# A nanobody against the exodeoxyribonuclease 7 small subunit

The starting design is a 112-residue nanobody (VHH) against the exodeoxyribonuclease 7 small subunit of a Gemmatimonadota bacterium.

Target sequence: MADDEIQNNVTLEERLARLNEIVRNLEEDTIDLEVALELFEEGIQHVRGAQSILNNAELRVKELVGSNEDLEVQQLKDDS

Starting binder: EVQLVESGGGLVQAGGSLRLSCVASGIRVSIATLAWYRQPPGNERDWVATIMYKKIKYADSVKGRFTVSRDNAKNTLYLQMNSLEPEDTATYYCWDERKQIWGQGTLVTVSS

The predicted pose of the binder on its target:
Amino acid sequence: MADDEIQNNVTLEERLARLNEIVRNLEEDTIDLEVALELFEEGIQHVRGAQSILNNAELRVKELVGSNEDLEVQQLKDDS
Amino acid sequence: EVQLVESGGGLVQAGGSLRLSCVASGIRVSIATLAWYRQPPGNERDWVATIMYKKIKYADSVKGRFTVSRDNAKNTLYLQMNSLEPEDTATYYCWDERKQIWGQGTLVTVSS
Repeated sequence: MADDEIQNNVTLEERLARLNEIVRNLEEDTIDLEVALELFEEGIQHVRGAQSILNNAELRVKELVGSNEDLEVQQLKDDS
Repeated sequence: EVQLVESGGGLVQAGGSLRLSCVASGIRVSIATLAWYRQPPGNERDWVATIMYKKIKYADSVKGRFTVSRDNAKNTLYLQMNSLEPEDTATYYCWDERKQIWGQGTLVTVSS
């Protein structure tokens, strides 16, 4: 989606570190239910952010490799 | 329902300072991932700063001049802007990553 392309300059490592903090907070037996639900929802968004970063990295790798190999194949198909 | 309301914008002289506020409801500022963006007249929104828990990152164009902070008791995110320049003129927006929600914005005009 277009919103997944909005960058706030949070790296994959930073999202994973935050996820670890969230898990620790959720394991506390004194945590308030409303706070726990908000932390869980934030955690889901950090997973989505991490997946987006990994997908973009994969796309860039495919574009670099594909421009040498897949471009030749796709240009031949388009010309045919 | 998540709501973000920016305030504190106005007209300020070059070299001046201004503090923007983003009052949140429906989310806890203490744990949320929030960002400041700005949209100069006739241009696209530009990233200004992000706060994720205790980590704060700034755009190169504002480092050393702008400072993000928050007041958890008031559930409010702040942007302290110092040494303002005319190119800082923009509508400033607060953004919440979890809900993908923007505030309505607050206009900052920096006169020379």

All structures and substitution effects are inferred from computed predictions, not measured. Numbering is sequential along each chain.

The binder's CDR1 and CDR3 face an acidic helical stretch of the target that includes Glu38, Glu41 and Glu42. CDR2 lies against target Glu14, Arg18 and Glu21, while framework aromatics meet the target loop from Ile6 to Asn9. Each design makes one substitution in the template, the best binder so far.

## CDR2 beside the target loop

The first design is Lys57→Pro. Binder Lys57 forms a salt bridge with target Glu14 and a hydrogen bond to the Asn9 backbone. With Lys57→Pro, this binder is predicted to grip the target far better, and it becomes the template. Proline gives up both bonds but still touches Glu14, while binder Thr33 gains target Arg18 and His46, and binder Thr50 gains target Val10. Removing the lysine may let its neighbors settle closer.

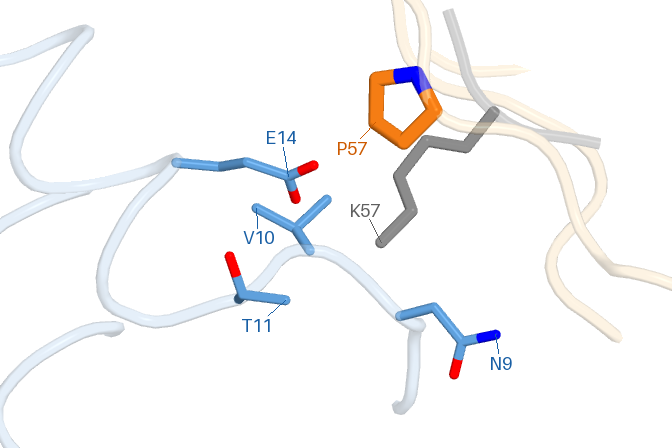
Lys57→Pro, with the old side chain gray, the new one orange, and target Asn9, Val10, Thr11 and Glu14 blue. Throughout, dashed lines are the polar contacts of just the one model drawn; the discussion ignores those that don't recur across predictions.

## CDR3 and CDR1 at the acidic helix

Gln100→Asn shortens a CDR3 side chain that rests against target Gln45. What it does to modelled binding is weaken it greatly on this template. The binder cannot be placed reliably, so no contacts explain the loss.

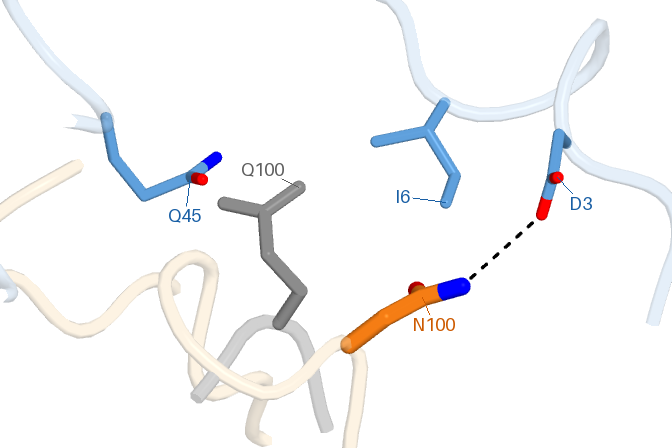
Gln100→Asn with target Asp3, Ile6 and Gln45.

Ala32→Arg enlarges a CDR1 residue that only grazes target Arg18 and Glu42. The substitution sharply reduces predicted affinity. No dependable pose emerges; arginine may be too bulky here, or be repelled by Arg18.

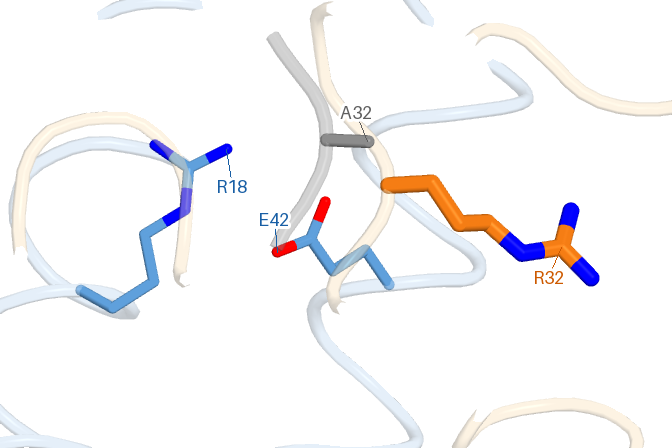
Ala32→Arg with target Arg18 and Glu42.

Arg98→Tyr replaces a CDR3 arginine that lies along target Glu38, Glu41 and Glu42, pairing its charge with Glu41. It is worth a look, because it severely impairs computed binding. The complex becomes uncertain, plausibly because a neutral ring cannot complement these carboxylates.

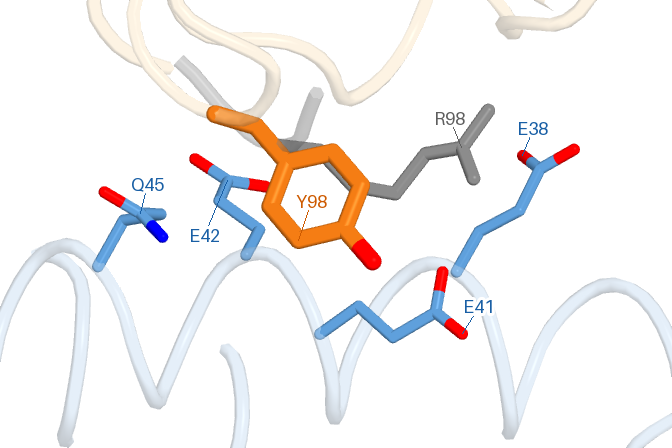
Arg98→Tyr with target Glu38, Glu41, Glu42 and Gln45.

Thr33→Pro alters a CDR1 residue that hydrogen-bonds to target Arg18 and Glu42, the latter also through its backbone, and touches His46. Our model suggests that it greatly hinders recognition. No reliable placement remains, probably because proline has neither a hydroxyl nor a backbone NH to donate.

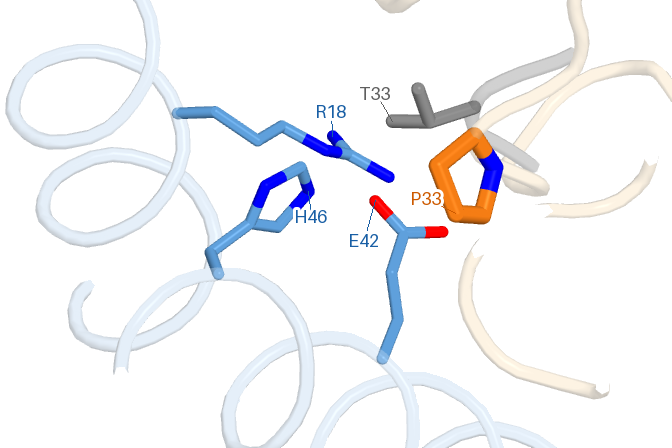
Thr33→Pro laid onto the earlier design's pose, with target Arg18, Glu42 and His46.

## The CDR2 and CDR1 flanks

Pro57→Ile exchanges the proline resting on target Glu14. Once it is in the sequence, affinity is expected to be about unchanged, and the template keeps proline. Isoleucine also touches Glu14, while a hydrogen bond from binder Thr33 moves from target Arg18 to His46. The earlier gain therefore seems to owe more to losing lysine than to proline's rigidity.

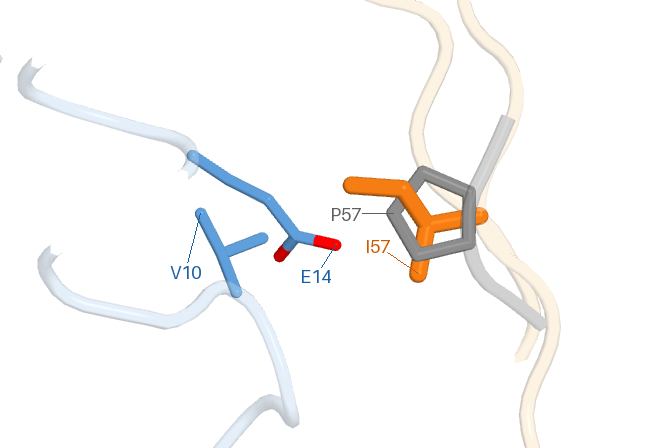
Pro57→Ile with target Val10 and Glu14.

Ile31→Val trims a CDR1 residue whose side chain meets target Leu39 and whose backbone bonds to Arg18. With valine, the binder is predicted to grip worse. The backbone bond survives and the Leu39 contact goes, though that loss alone may not explain the result.

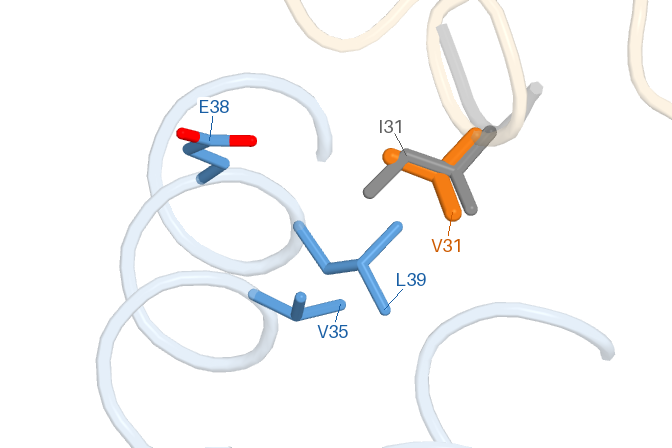
Ile31→Val with target Val35, Glu38 and Leu39.

## The polar contacts of CDR3

Arg98→Phe removes the arginine that bridges to target Glu41 and touches Glu38 and Glu42. Its computed effect on binding is to weaken it greatly. As with tyrosine, no trustworthy pose results, which points to a need for positive charge or a flexible chain.

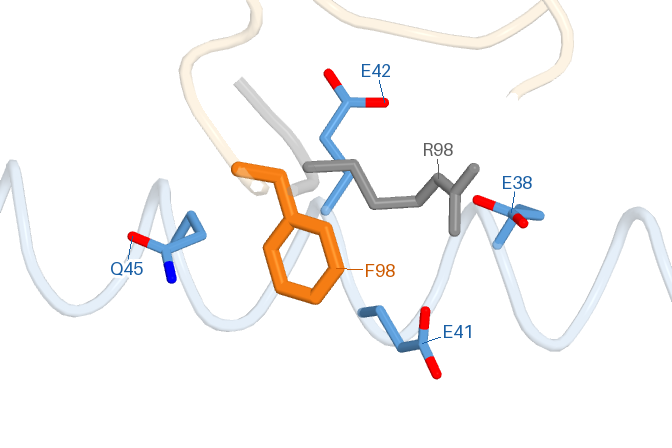
Arg98→Phe with target Glu38, Glu41, Glu42 and Gln45.

Gln100→Asp puts an acid in place of the amide touching target Gln45. The substitution strongly reduces predicted affinity. Aspartate finds no lasting partner, and binder Glu97 loses target Glu42 and His46, although some contacts form elsewhere. Extra negative charge may sit poorly near this acidic surface.

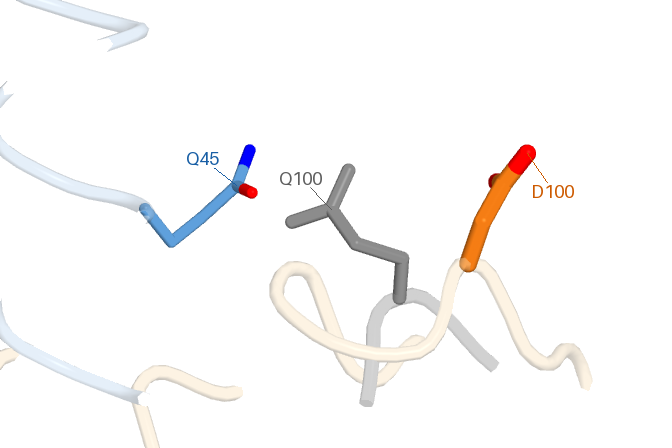
Gln100→Asp with target Gln45.

Gln100→Tyr swaps the same neighbor of target Gln45 for an aromatic residue. It deserves a look, because it badly impairs modelled binding. The pose is unresolved, so a poor fit for the large ring is only a guess.

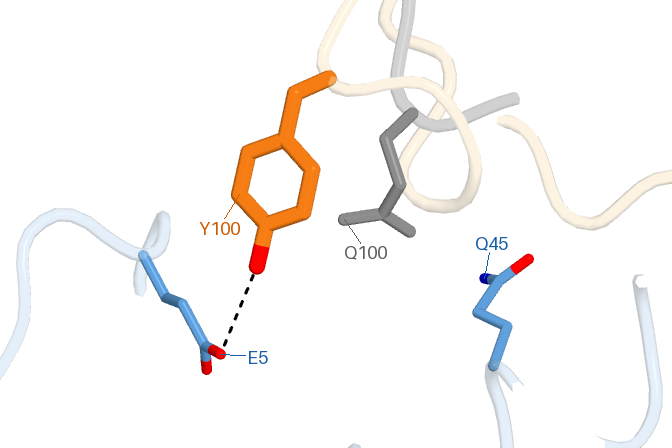
Gln100→Tyr with target Glu5 and Gln45.

Glu97→His replaces a glutamate that forms a salt bridge with target Arg15 and contacts Glu42, Gln45 and His46. Our model suggests that it hinders recognition severely. The binder has no clear placement, likely because histidine cannot supply the negative charge that pairs with Arg15.

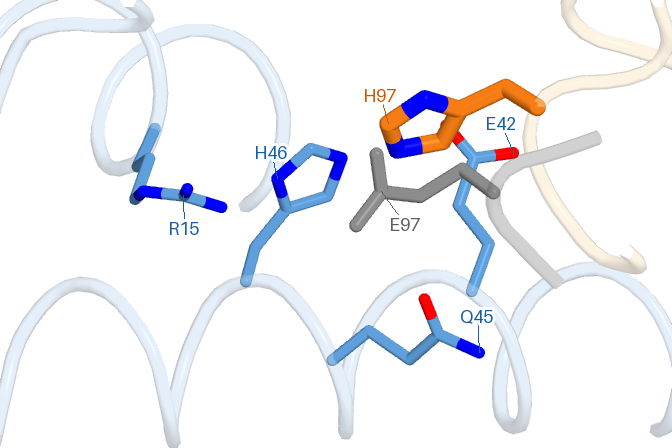
Glu97→His with target Arg15, Glu42, Gln45 and His46.

## Around target Arg18

Met52→Ile changes a CDR2 residue lying against target Val10, Glu14 and Arg18. Once it is in the sequence, predicted affinity is higher, and this design becomes the template. Isoleucine contacts target Glu14, Arg15, Arg18 and His46, and binder Tyr53 regains a contact with Arg18. A stiffer, branched hydrophobe may fill the space between these helical segments better.

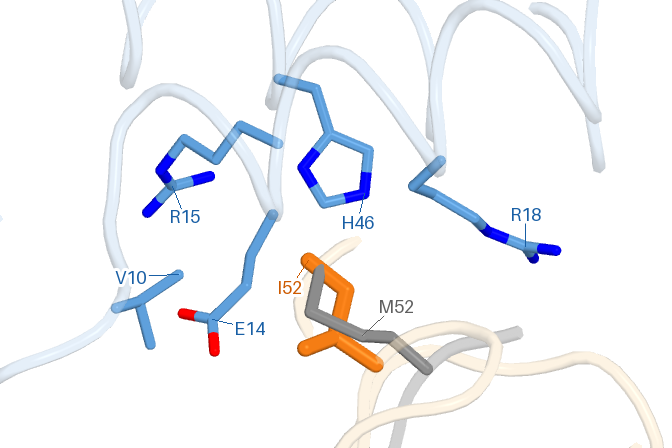
Met52→Ile with target Val10, Glu14, Arg15, Arg18 and His46.

Ile31→Lys adds a charge where isoleucine touches target Leu39 and bonds through its backbone to Arg18. With lysine, the modelled grip is about the same, and the template keeps isoleucine. Like valine, lysine retains the backbone bond and loses Leu39, so that contact does not explain their different outcomes. Attraction to nearby target glutamates may compensate.

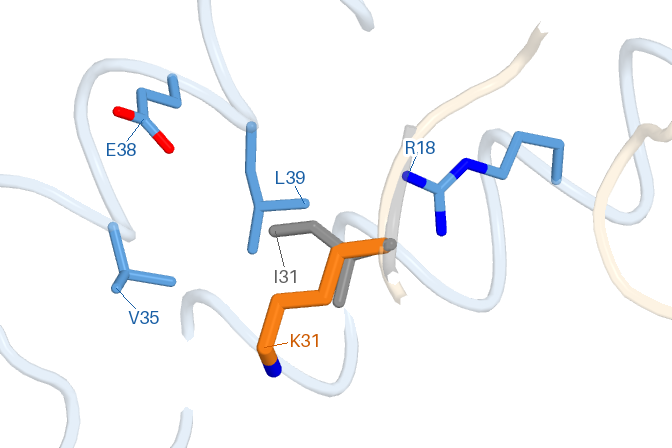
Ile31→Lys with target Arg18, Val35, Glu38 and Leu39.

Tyr53→Phe takes the hydroxyl from a CDR2 residue that covers target Ala17, Arg18 and Glu21 and hydrogen-bonds to Arg24. What it does to predicted binding is leave it roughly as is, and tyrosine stays. Phenylalanine keeps the packing without the hydrogen bond, suggesting that the hydroxyl adds little.

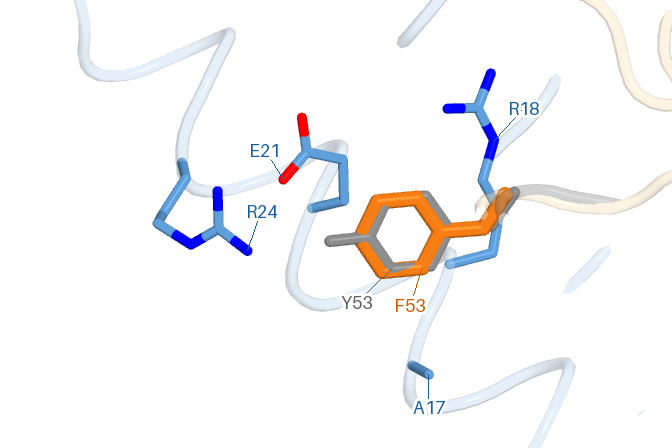
Tyr53→Phe with target Ala17, Arg18, Glu21 and Arg24.

## CDR3 near target Gln45

Gln100→Asn again shortens the side chain touching target Gln45, now in the template containing Ile52. The substitution enhances predicted affinity and is carried forward. Asparagine only brushes target Ile6, but binder Trp47 and Thr50 gain hydrogen bonds to the target's Asn8 backbone, so the benefit may be indirect. This design differs from the earlier, much poorer Asn100 design only at position 52, so the effect depends on that residue.

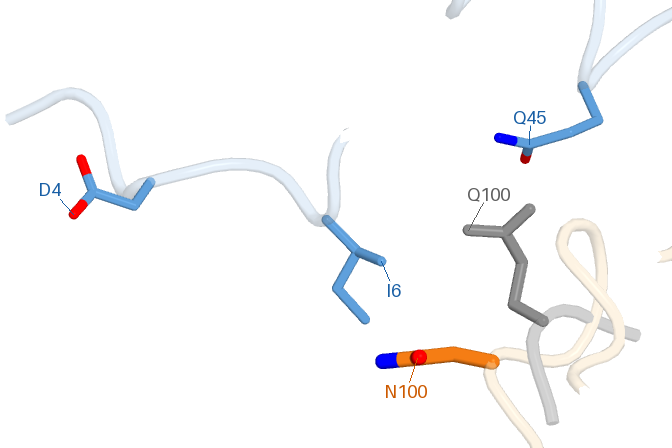
Gln100→Asn with target Asp4, Ile6 and Gln45.

## The aliphatic contacts of CDR1 and CDR2

Ile31→Gln replaces a residue that now meets target Glu38, Leu39 and Glu42 and keeps its backbone bond to Arg18. It is worth a look, because it greatly impairs computed binding. The pose shifts, glutamine hardly reaches Arg18, and binder Arg28 loses contacts with target Val35 and Glu38. A neutral amide may offer neither isoleucine's packing nor lysine's attraction.

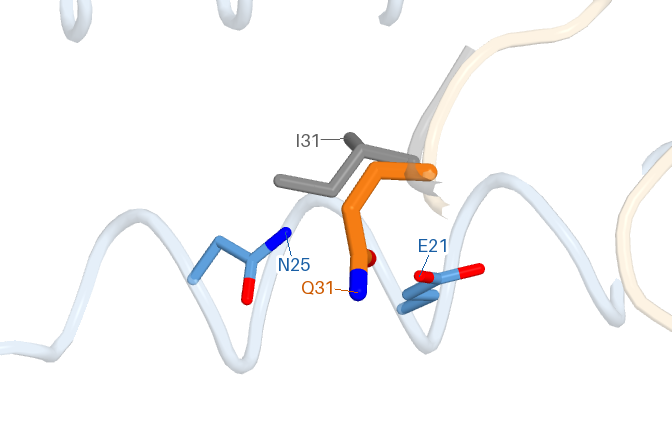
Ile31→Gln, the old binder laid onto the new pose, with target Glu21 and Asn25.

Ile52→Val shortens a side chain that now spans target Val10, Glu14, Arg15, Arg18 and His46. Once it is in the sequence, affinity is expected to be far lower. Valine keeps only Val10 and Glu14, and binder Thr33 no longer rests against target His46. Branching apparently does not help without enough reach.

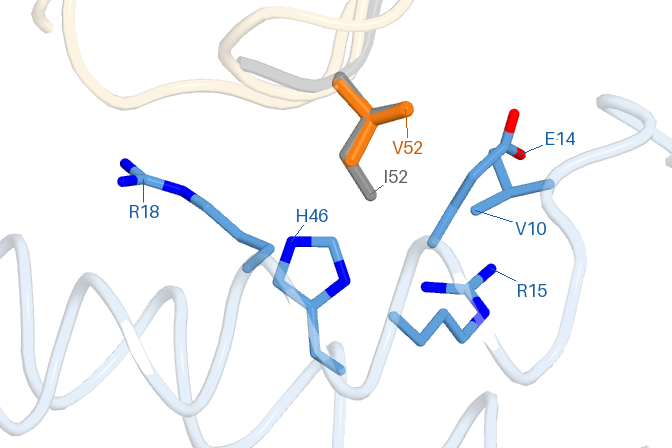
Ile52→Val with target Val10, Glu14, Arg15, Arg18 and His46.

## The whole interface

The best design carries Met52→Ile/Lys57→Pro/Gln100→Asn. It is predicted to bind far better than the start, with a confidently modelled interface.

Final binder: EVQLVESGGGLVQAGGSLRLSCVASGIRVSIATLAWYRQPPGNERDWVATIIYKKIPYADSVKGRFTVSRDNAKNTLYLQMNSLEPEDTATYYCWDERKNIWGQGTLVTVSS

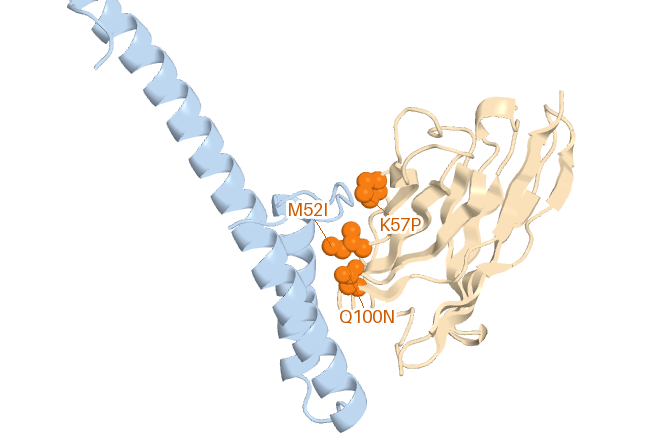
The final complex, target pale blue and binder pale orange, with side chains that differ from the start as orange spheres.

The predictions favor complementary charges in CDR3: Arg98 against target Glu38, Glu41 and Glu42, and Glu97 against target Arg15. In CDR1 they favor a small residue at 32, hydrogen-bonding Thr33, and isoleucine at 31, where lysine is tolerated. CDR2 does best with isoleucine at 52, either tested aromatic at 53, and proline or isoleucine rather than lysine at 57. Binder Arg28 pairs with target Glu34 and Glu38, and binder Tyr37, Trp47, Trp95 and Trp102 hold the target loop, though none of these is varied.

The predictions argue against aromatics at binder position 98, histidine at 97, arginine at 32, proline at 33, valine or glutamine at 31, and valine at 52. At 100, aspartate and tyrosine fare poorly on the Met52 template, and asparagine is favored only alongside Ile52.